The site on KdpE, a DNA-binding response regulator from Acidithiobacillus, posed a problem of mixed chemistry. A binder had to cover an exposed phenylalanine and its nonpolar neighbours while accommodating nearby charges and the polar backbone of a loop.

Target sequence: MAQEAAILLVEDDAAIAQFLQRALRAEGHYDLRWENTAAKAKVGLRQRRSQGADPFLAIFLDLGLPDGDGLDLIPWFRRETPESIVMVLSARGQEVDKVEALQRGADDYLTKPFTVGELLARLQAHLRRLGRKSEQGPLRVGDWALVDDRRCLRIGAREISLTAKEYQLLRLLLRHAGAVLTHRQILAAIWGPSHAEDNHYVRIYIQRLREKIEADPNAPQYLITELGLGYRLVIPDPSRSDS

Starting minibinder, 64 residues: SDSEDEAFSLYMRAKREIIEKGIDSEEGILEAHEDLVKSIKDQGLNVLPSFLKYMYYQLYKAIQ

Predicted structure:
Amino acid sequence: MAQEAAILLVEDDAAIAQFLQRALRAEGHYDLRWENTAAKAKVGLRQRRSQGADPFLAIFLDLGLPDGDGLDLIPWFRRETPESIVMVLSARGQEVDKVEALQRGADDYLTKPFTVGELLARLQAHLRRLGRKSEQGPLRVGDWALVDDRRCLRIGAREISLTAKEYQLLRLLLRHAGAVLTHRQILAAIWGPSHAEDNHYVRIYIQRLREKIEADPNAPQYLITELGLGYRLVIPDPSRSDS
Amino acid sequence: SDSEDEAFSLYMRAKREIIEKGIDSEEGILEAHEDLVKSIKDQGLNVLPSFLKYMYYQLYKAIQ
């Protein structure tokens, strides 16, 4: 039988960490592993991987760490554990702070103070959207193929690793290739209705996908902005892609 | 630690009692929290002041 799902908490405030550890076990049945510095978080993740344990389901990351800015830890987590949901927990509440965290690779941003209920609701909403059966299995359009179990995109012989949210977004766009999906449609599908006004989430994730997929992210050929509406994925003529 | 484990158990009891008794005022929550803090201290449980403050925040939101 699988163990309780593990979550990594990176937080220098012992009181918050100790409270969350107990509350998430009691109310969500999660095993919250606490590290109080960026350096210890890196060691802890590497040790978990070397022991063959399942990846952390999620990472809860405070940005104000004693040994550096937690923002720099986000891209490291994205490289080392792309499977994990990365949620930033921060006292900073300004739009610019949220945008920066998302640009670095975070999946969500929750401003302190928050309740355990708010944290769990956000986490569980992300898990529900990742687990939709209609969003599983191989999907192929032209020479583009999504591989669900590795969360990667293949274009011919090229293979591109994606985070959980990047994969979910690209899958949505690919299912609707050629059609415009509005900001609201994308937000509702990927982040849920509570994020319906968070257009910057979509913009940032499209840019992240462009950086992975496009030859020139500033002059995209596949992931097209439709000004004032949303985004469209254009796949090259299938008859030509057969060559 | 064992102290945080026991303090958390006392917190969960206090939260349940707030709900069961229908306590819905800030004054009632503050009194319940003060009783909780006294219980923690009476049992010799050494917890950080910020742990107690975070407990108060959670109890306060329970009546929202």
């Amino acid at each position: 039988m699988a163990q309780e799902a593990a979550i990594l908490l990176v937080e220098d405030d012992a009181a918050i960490a100790q409270f969350l550890q107990r509350a998430l076990r009691a109310e969500g049945h999660y095993d919250l592993r606490w590290e109080n510095t960026a350096a210890k978080a890196k060691v802890g993740l590497r040790q978990r991987r070397s022991q063959g344990a399942d990846p952390f389901l999620a990472i809860f990351l405070d940005l104000g760490l004693p040994d550096g800015d937690g923002l720099d830890l986000i891209p490291w987590f994205r490289r080392e554990t792309p499977e994990s949901i990365v949620m930033v927990l921060s006292a900073r509440g300004q739009e610019v702070d949220k945008v920066e965290a998302l640009q670095r690779g975070a999946d969500d941003y929750l401003t302190k103070p928050f309740t355990v209920g708010e944290l769990l609701a956000r986490l569980q909403a992300h898990l529900r959207r990742l687990g939709r059966k209609s969003e599983q299995g191989p999907l192929r359009v032209g020479d583009w193929a999504l591989v669900d179990d590795r969360r990667c995109l293949r274009i011919g012989a090229r293979e591109i690793s994606l985070t959980a949210k990047e994969y979910q977004l690209l899958r949505l766009l690919l299912r609707h290739a050629g059609a415009v999906l509005t900001h609201r449609q994308i937000l509702a599908a990927i982040w849920g209705p509570s994020h319906a006004e968070d257009n910057h989430y979509v913009r940032i994730y499209i840019q992240r996908l462009r950086e992975k997929i496009e030859a020139d992210p500033n002059a995209p050929q596949y992931l097209i902005t439709e000004l004032g509406l949303g985004y469209r994925l254009v796949i090259p003529d299938p008859s030509r892609s057969d060559s | 630690s064992d102290s945080e484990d026991e303090a958390f158990s006392l917190y969960m009891r206090a939260k349940r009692e707030i709900i069961e008794k229908g306590i819905d005022s800030e004054e009632g929550i503050l009194e319940a929290h003060e009783d909780l803090v006294k219980s923690i201290k009476d049992q010799g449980l050494n917890v950080l002041p910020s742990f107690l403050k975070y407990m108060y925040y959670q109890l306060y939101k329970a009546i929202q």

All structures and binding effects described here were computed, not measured. Each candidate was made from the best design so far, called the parent, and compared with it.

## Candidate 1: K61T

Under K61T, the predicted interface became neither stronger nor weaker, and the parent stayed. In binder helix 3, threonine rested against target Thr115 as lysine had, suggesting that this contact needed no positive charge.

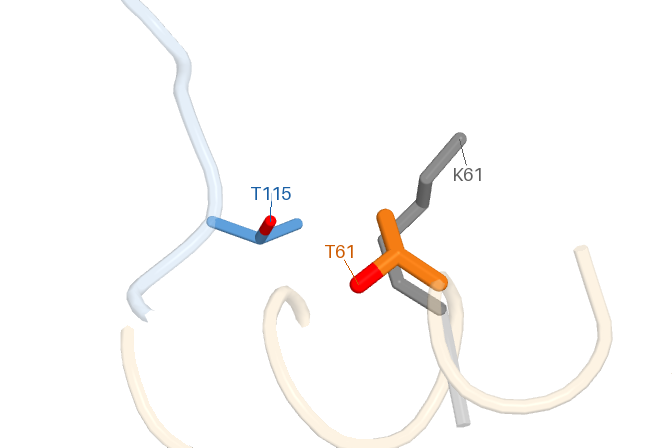
K61T beside target Thr115, with the old side chain gray, the new one orange and target residues blue. These views use one predicted model apiece and draw its polar contacts as dashes; the description keeps to bonds found in a majority of the models.

## Candidate 2: Y54R

The verdict on Y54R was reduced predicted binding, so it was dropped. Tyr54 in binder helix 3 had lain against target Phe19, whereas the arginine variant could not be placed reliably. A charge probably suited this nonpolar surface poorly.

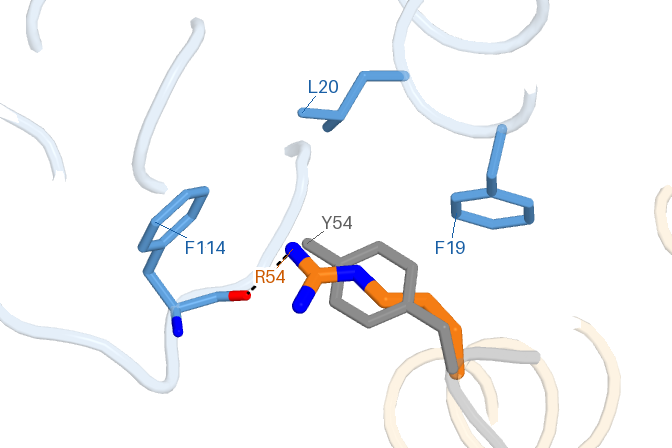
Y54R with target Phe19, Leu20 and Phe114.

## Candidate 3: E4Y

With E4Y in place, predicted binding rose sharply, and this candidate became the parent. Glu4 in binder helix 1 had touched target Arg22; tyrosine kept that contact and also reached Gln18. Its broad ring plausibly covered these long side chains better.

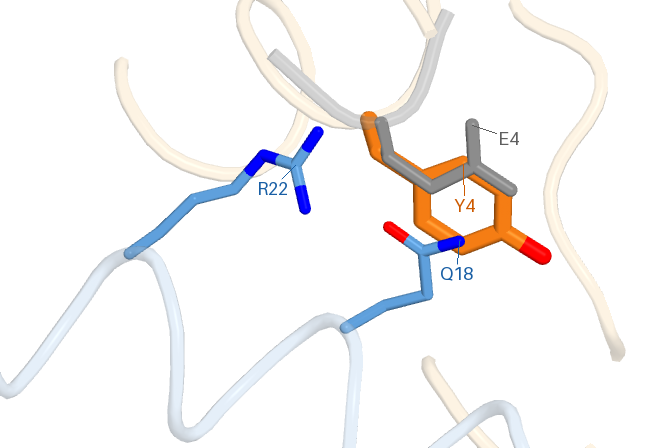
E4Y with target Gln18 and Arg22.

## Candidate 4: F8I and F51L

With F8I and F51L included, the binder was predicted to underperform the parent badly, and both were discarded. Binder Phe8, in helix 1, had covered target Phe19, Arg22 and Ala23, while binder Phe51, in helix 3, had met Ala15, Gln18 and Phe19. No dependable arrangement emerged. Smaller side chains may have left gaps, but neither change was tested alone.

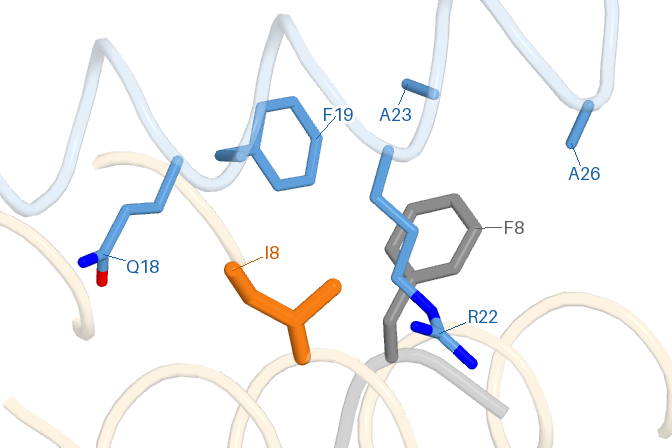
F8I with target Gln18, Phe19, Arg22, Ala23 and Ala26.

## Candidate 5: Y4E and Y11F

Under Y4E and Y11F, the modelled interface became far weaker, and the parent stood. In binder helix 1, Tyr4 had contacted target Gln18 and Arg22, and Tyr11 had touched target Phe19; the new contacts were uncertain. Undoing E4Y could explain the loss, leaving the value of the Tyr11 hydroxyl unknown.

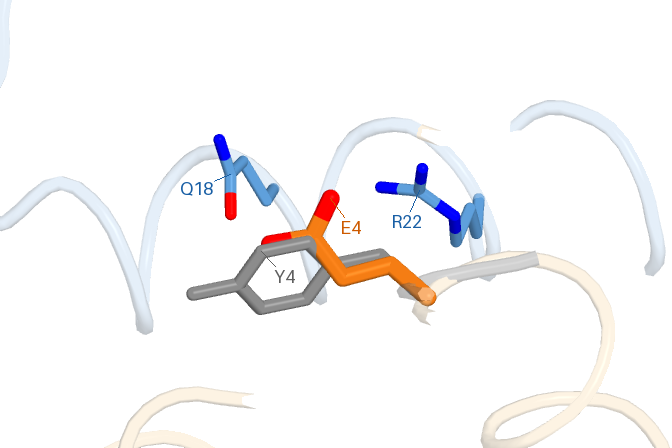
Y4E with target Gln18 and Arg22.

## Candidate 6: Y4I and F8Y

For Y4I with F8Y, the computed verdict was reduced binding, and neither was kept. Binder Ile4 still met target Gln18 and Arg22, and binder Tyr8 still met Phe19, Arg22 and Ala23. However, the binder's loop residue Leu48 lost contact with target Ala14 and Ala15, hinting that the pair shifted how the binder sat.

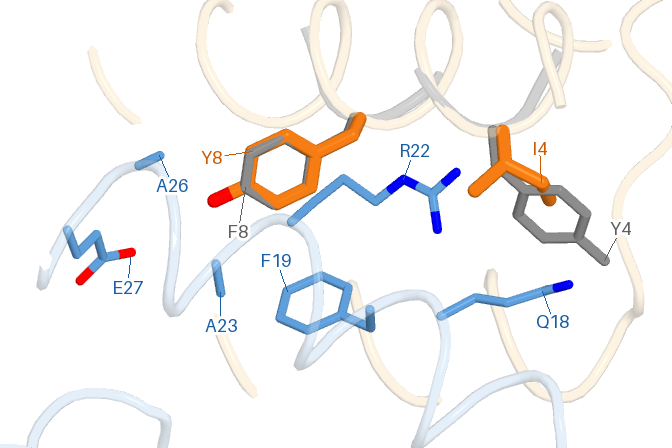
Y4I and F8Y with target residues including Gln18, Phe19, Arg22 and Ala23.

## Candidate 7: F8D and M12L

With F8D and M12L in place, predicted binding fell steeply, and the pair was rejected. In binder helix 1, Phe8 had nestled against target Phe19, Arg22 and Ala23, while Met12 only grazed target Glu27. The variant's placement was unresolved. Trading a ring for a short, charged side chain seemed the likelier cause.

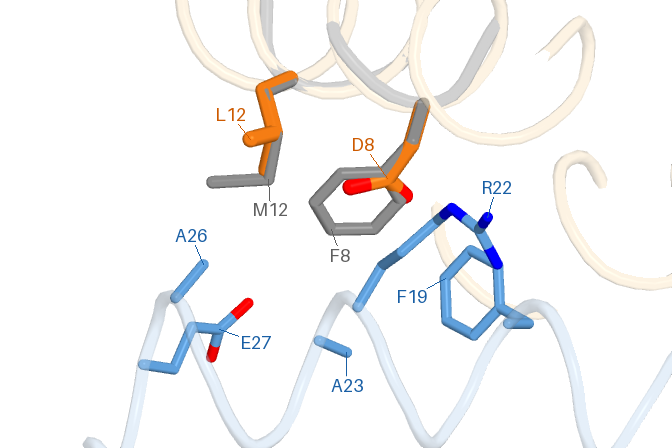
F8D and M12L laid onto the parent's pose, with target Phe19, Arg22, Ala23, Ala26 and Glu27.

## Candidate 8: Y54I and M55L

Carrying Y54I and M55L, the binder was expected to outbind the parent by a wide margin, and it became the new parent. In binder helix 3, Tyr54 had by now been touching target Ile16 and Phe19; isoleucine kept both and added Ala15. Binder Leu55 met Phe19 as methionine had. Branched aliphatic side chains may have fitted more snugly, though the credit belonged to the pair.

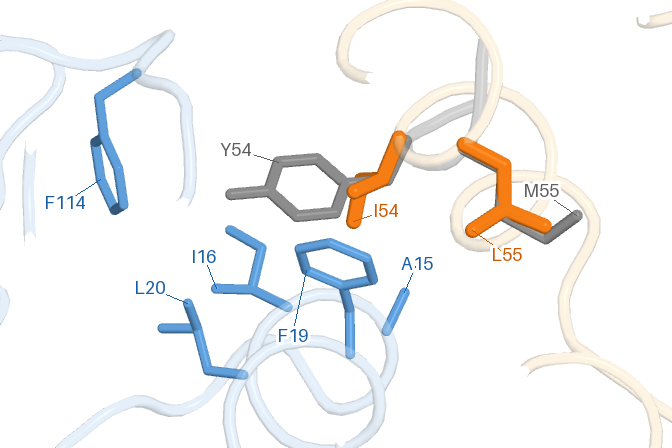
Y54I and M55L with target Ala15, Ile16, Phe19, Leu20 and Phe114.

## Candidate 9: Y11E

Under Y11E, the predicted interface became much weaker, so tyrosine stayed. Binder Tyr11 had leaned on target Phe19, and with glutamate no trustworthy binding geometry emerged. The change probably removed ring packing and put a charge where shedding water would be costly.

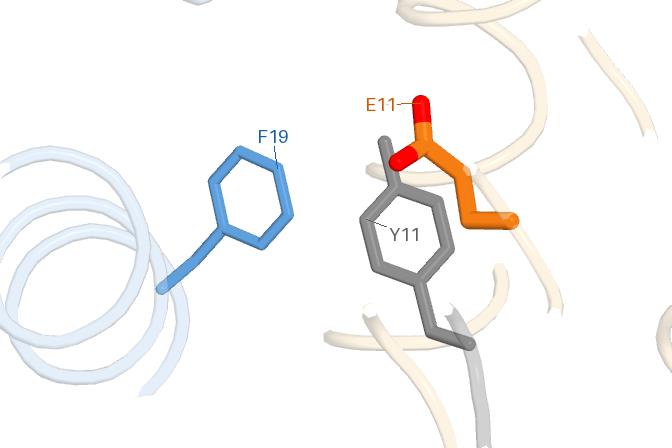
Y11E with target Phe19.

## Candidate 10: F8Q and M12Q

The verdict on F8Q with M12Q was greatly reduced predicted binding, and the parent remained. Binder Phe8 had spanned target Phe19, Arg22, Ala23 and Ala26, while binder Met12 merely brushed Glu27. Neither glutamine could be located with confidence, but position 8 had more packing to lose.

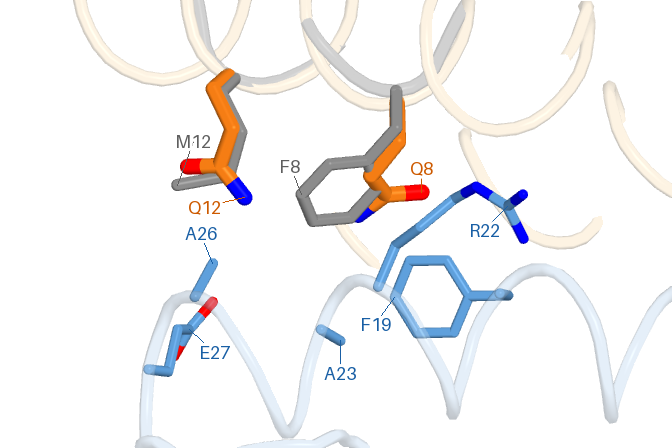
F8Q and M12Q laid onto the parent's pose, with target Phe19, Arg22, Ala23, Ala26 and Glu27.

## Candidate 11: I54V

With I54V in place, computed binding fell, and isoleucine was retained. Valine, one carbon smaller, preserved the binder's contacts with target Ala15 and Phe19 but no longer reached Ile16. Reach therefore appeared to matter alongside nonpolar character.

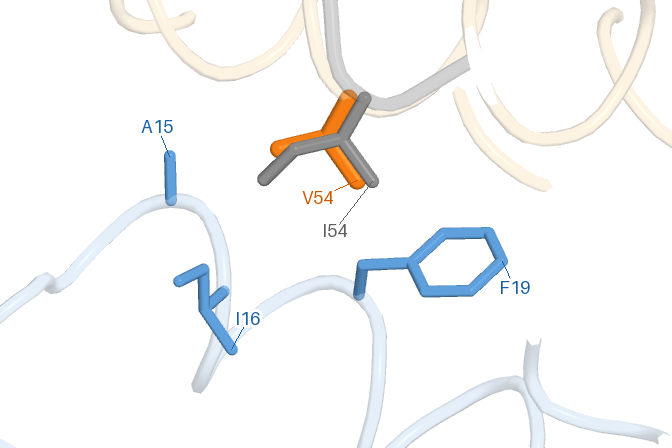
I54V with target Ala15, Ile16 and Phe19.

## Candidate 12: Y57M

As long as Y57M was included, the binder was predicted to underperform the parent, so it was set aside. Tyr57 in binder helix 3 had lain along the target loop at Pro113, Phe114 and Thr115. Methionine, perhaps too flexible, made no lasting contact. A new contact between binder Lys61 and target Phe114 evidently did not compensate.

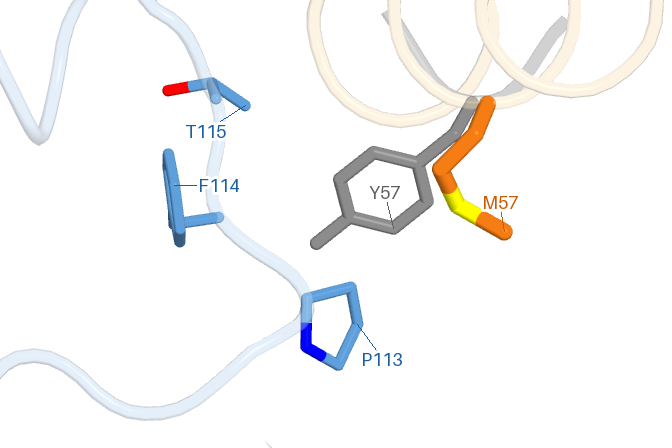
Y57M with target Pro113, Phe114 and Thr115.

## Candidate 13: F8Q

Under F8Q alone, the modelled interface became far weaker, and phenylalanine stayed. The binder's ring had covered target Phe19, Arg22, Ala23 and Ala26, whereas glutamine left the docking uncertain. This polar replacement thus sufficed for a large loss without M12Q, probably by removing nonpolar packing.

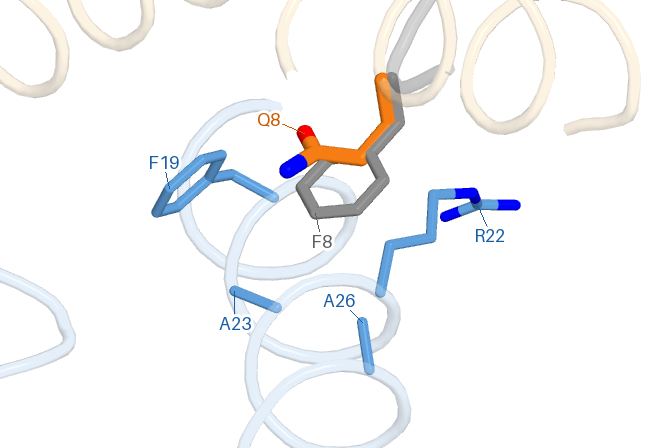
F8Q laid onto the parent's pose, with target Phe19, Arg22, Ala23 and Ala26.

## Candidate 14: K15R

The verdict on K15R was essentially unchanged predicted binding, and lysine was kept. From binder helix 1, either side chain formed a salt bridge with target Glu27, suggesting that the two positive groups served equally well.

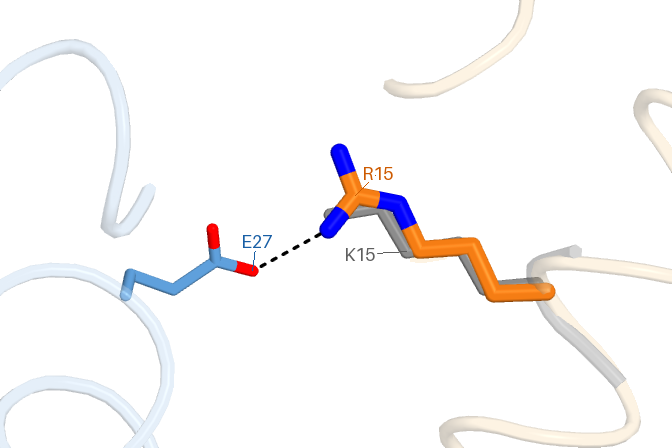
K15R with target Glu27.

## Candidate 15: D35E

With D35E in place, expected binding stayed level, and the change was not adopted. Neither acid at this position in binder helix 2 engaged the target consistently, so an extra carbon had little apparent opportunity to matter.

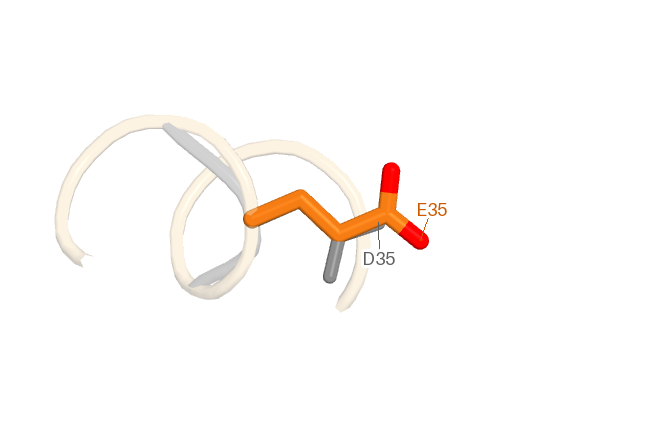
D35E, with the parent laid onto the new pose and no target residue near enough to draw.

## Candidate 16: A62L

With A62L included, the binder was predicted to outbind the parent, and the change was kept. Neither alanine nor leucine at this position in binder helix 3 made sustained contact with the target, so the contacts did not explain the gain.

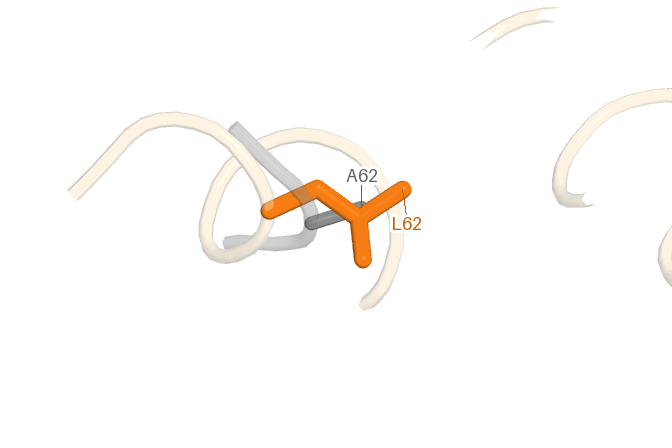
A62L, with no target residue near enough to draw.

## The resulting design and its interface

Candidate 16 was the best overall, combining E4Y, Y54I, M55L and A62L. Its interface was modelled with confidence, and its predicted binding far exceeded that of the start.

Final sequence: SDSYDEAFSLYMRAKREIIEKGIDSEEGILEAHEDLVKSIKDQGLNVLPSFLKILYYQLYKLIQ

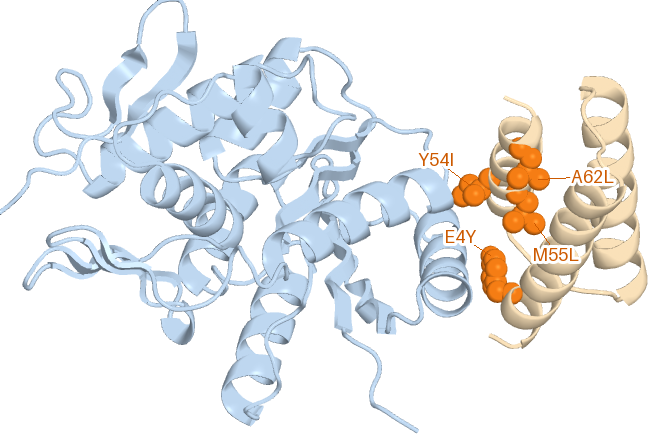
The final complex, with the target pale blue, the binder pale orange and the side chains changed by E4Y, Y54I, M55L and A62L as orange spheres.

The predictions favored a nonpolar cluster around target Phe19, built from aromatic binder residues Phe8, Tyr11 and Phe51 and the aliphatic pair Ile54 and Leu55. On the flanks, they favored binder Tyr4 against target Gln18 and Arg22, and binder Tyr57 along the target loop, where it also hydrogen-bonded to the Pro113 backbone. Leucine was preferred at binder position 62 for unexplained reasons.

Polar contacts completed the modelled interface. Lysine or arginine at binder position 15 paired with target Glu27. Binder Asp5 formed a salt bridge with target Arg22, and binder Gln58 hydrogen-bonded to the backbone of target Phe114 and Val116, although neither was varied.

The predictions argued against glutamine at binder position 8, glutamate at 11, arginine or the shorter valine at 54, and methionine at 57. Overall, they favored keeping charges at the rim and covering target Phe19 with closely fitting hydrophobic side chains.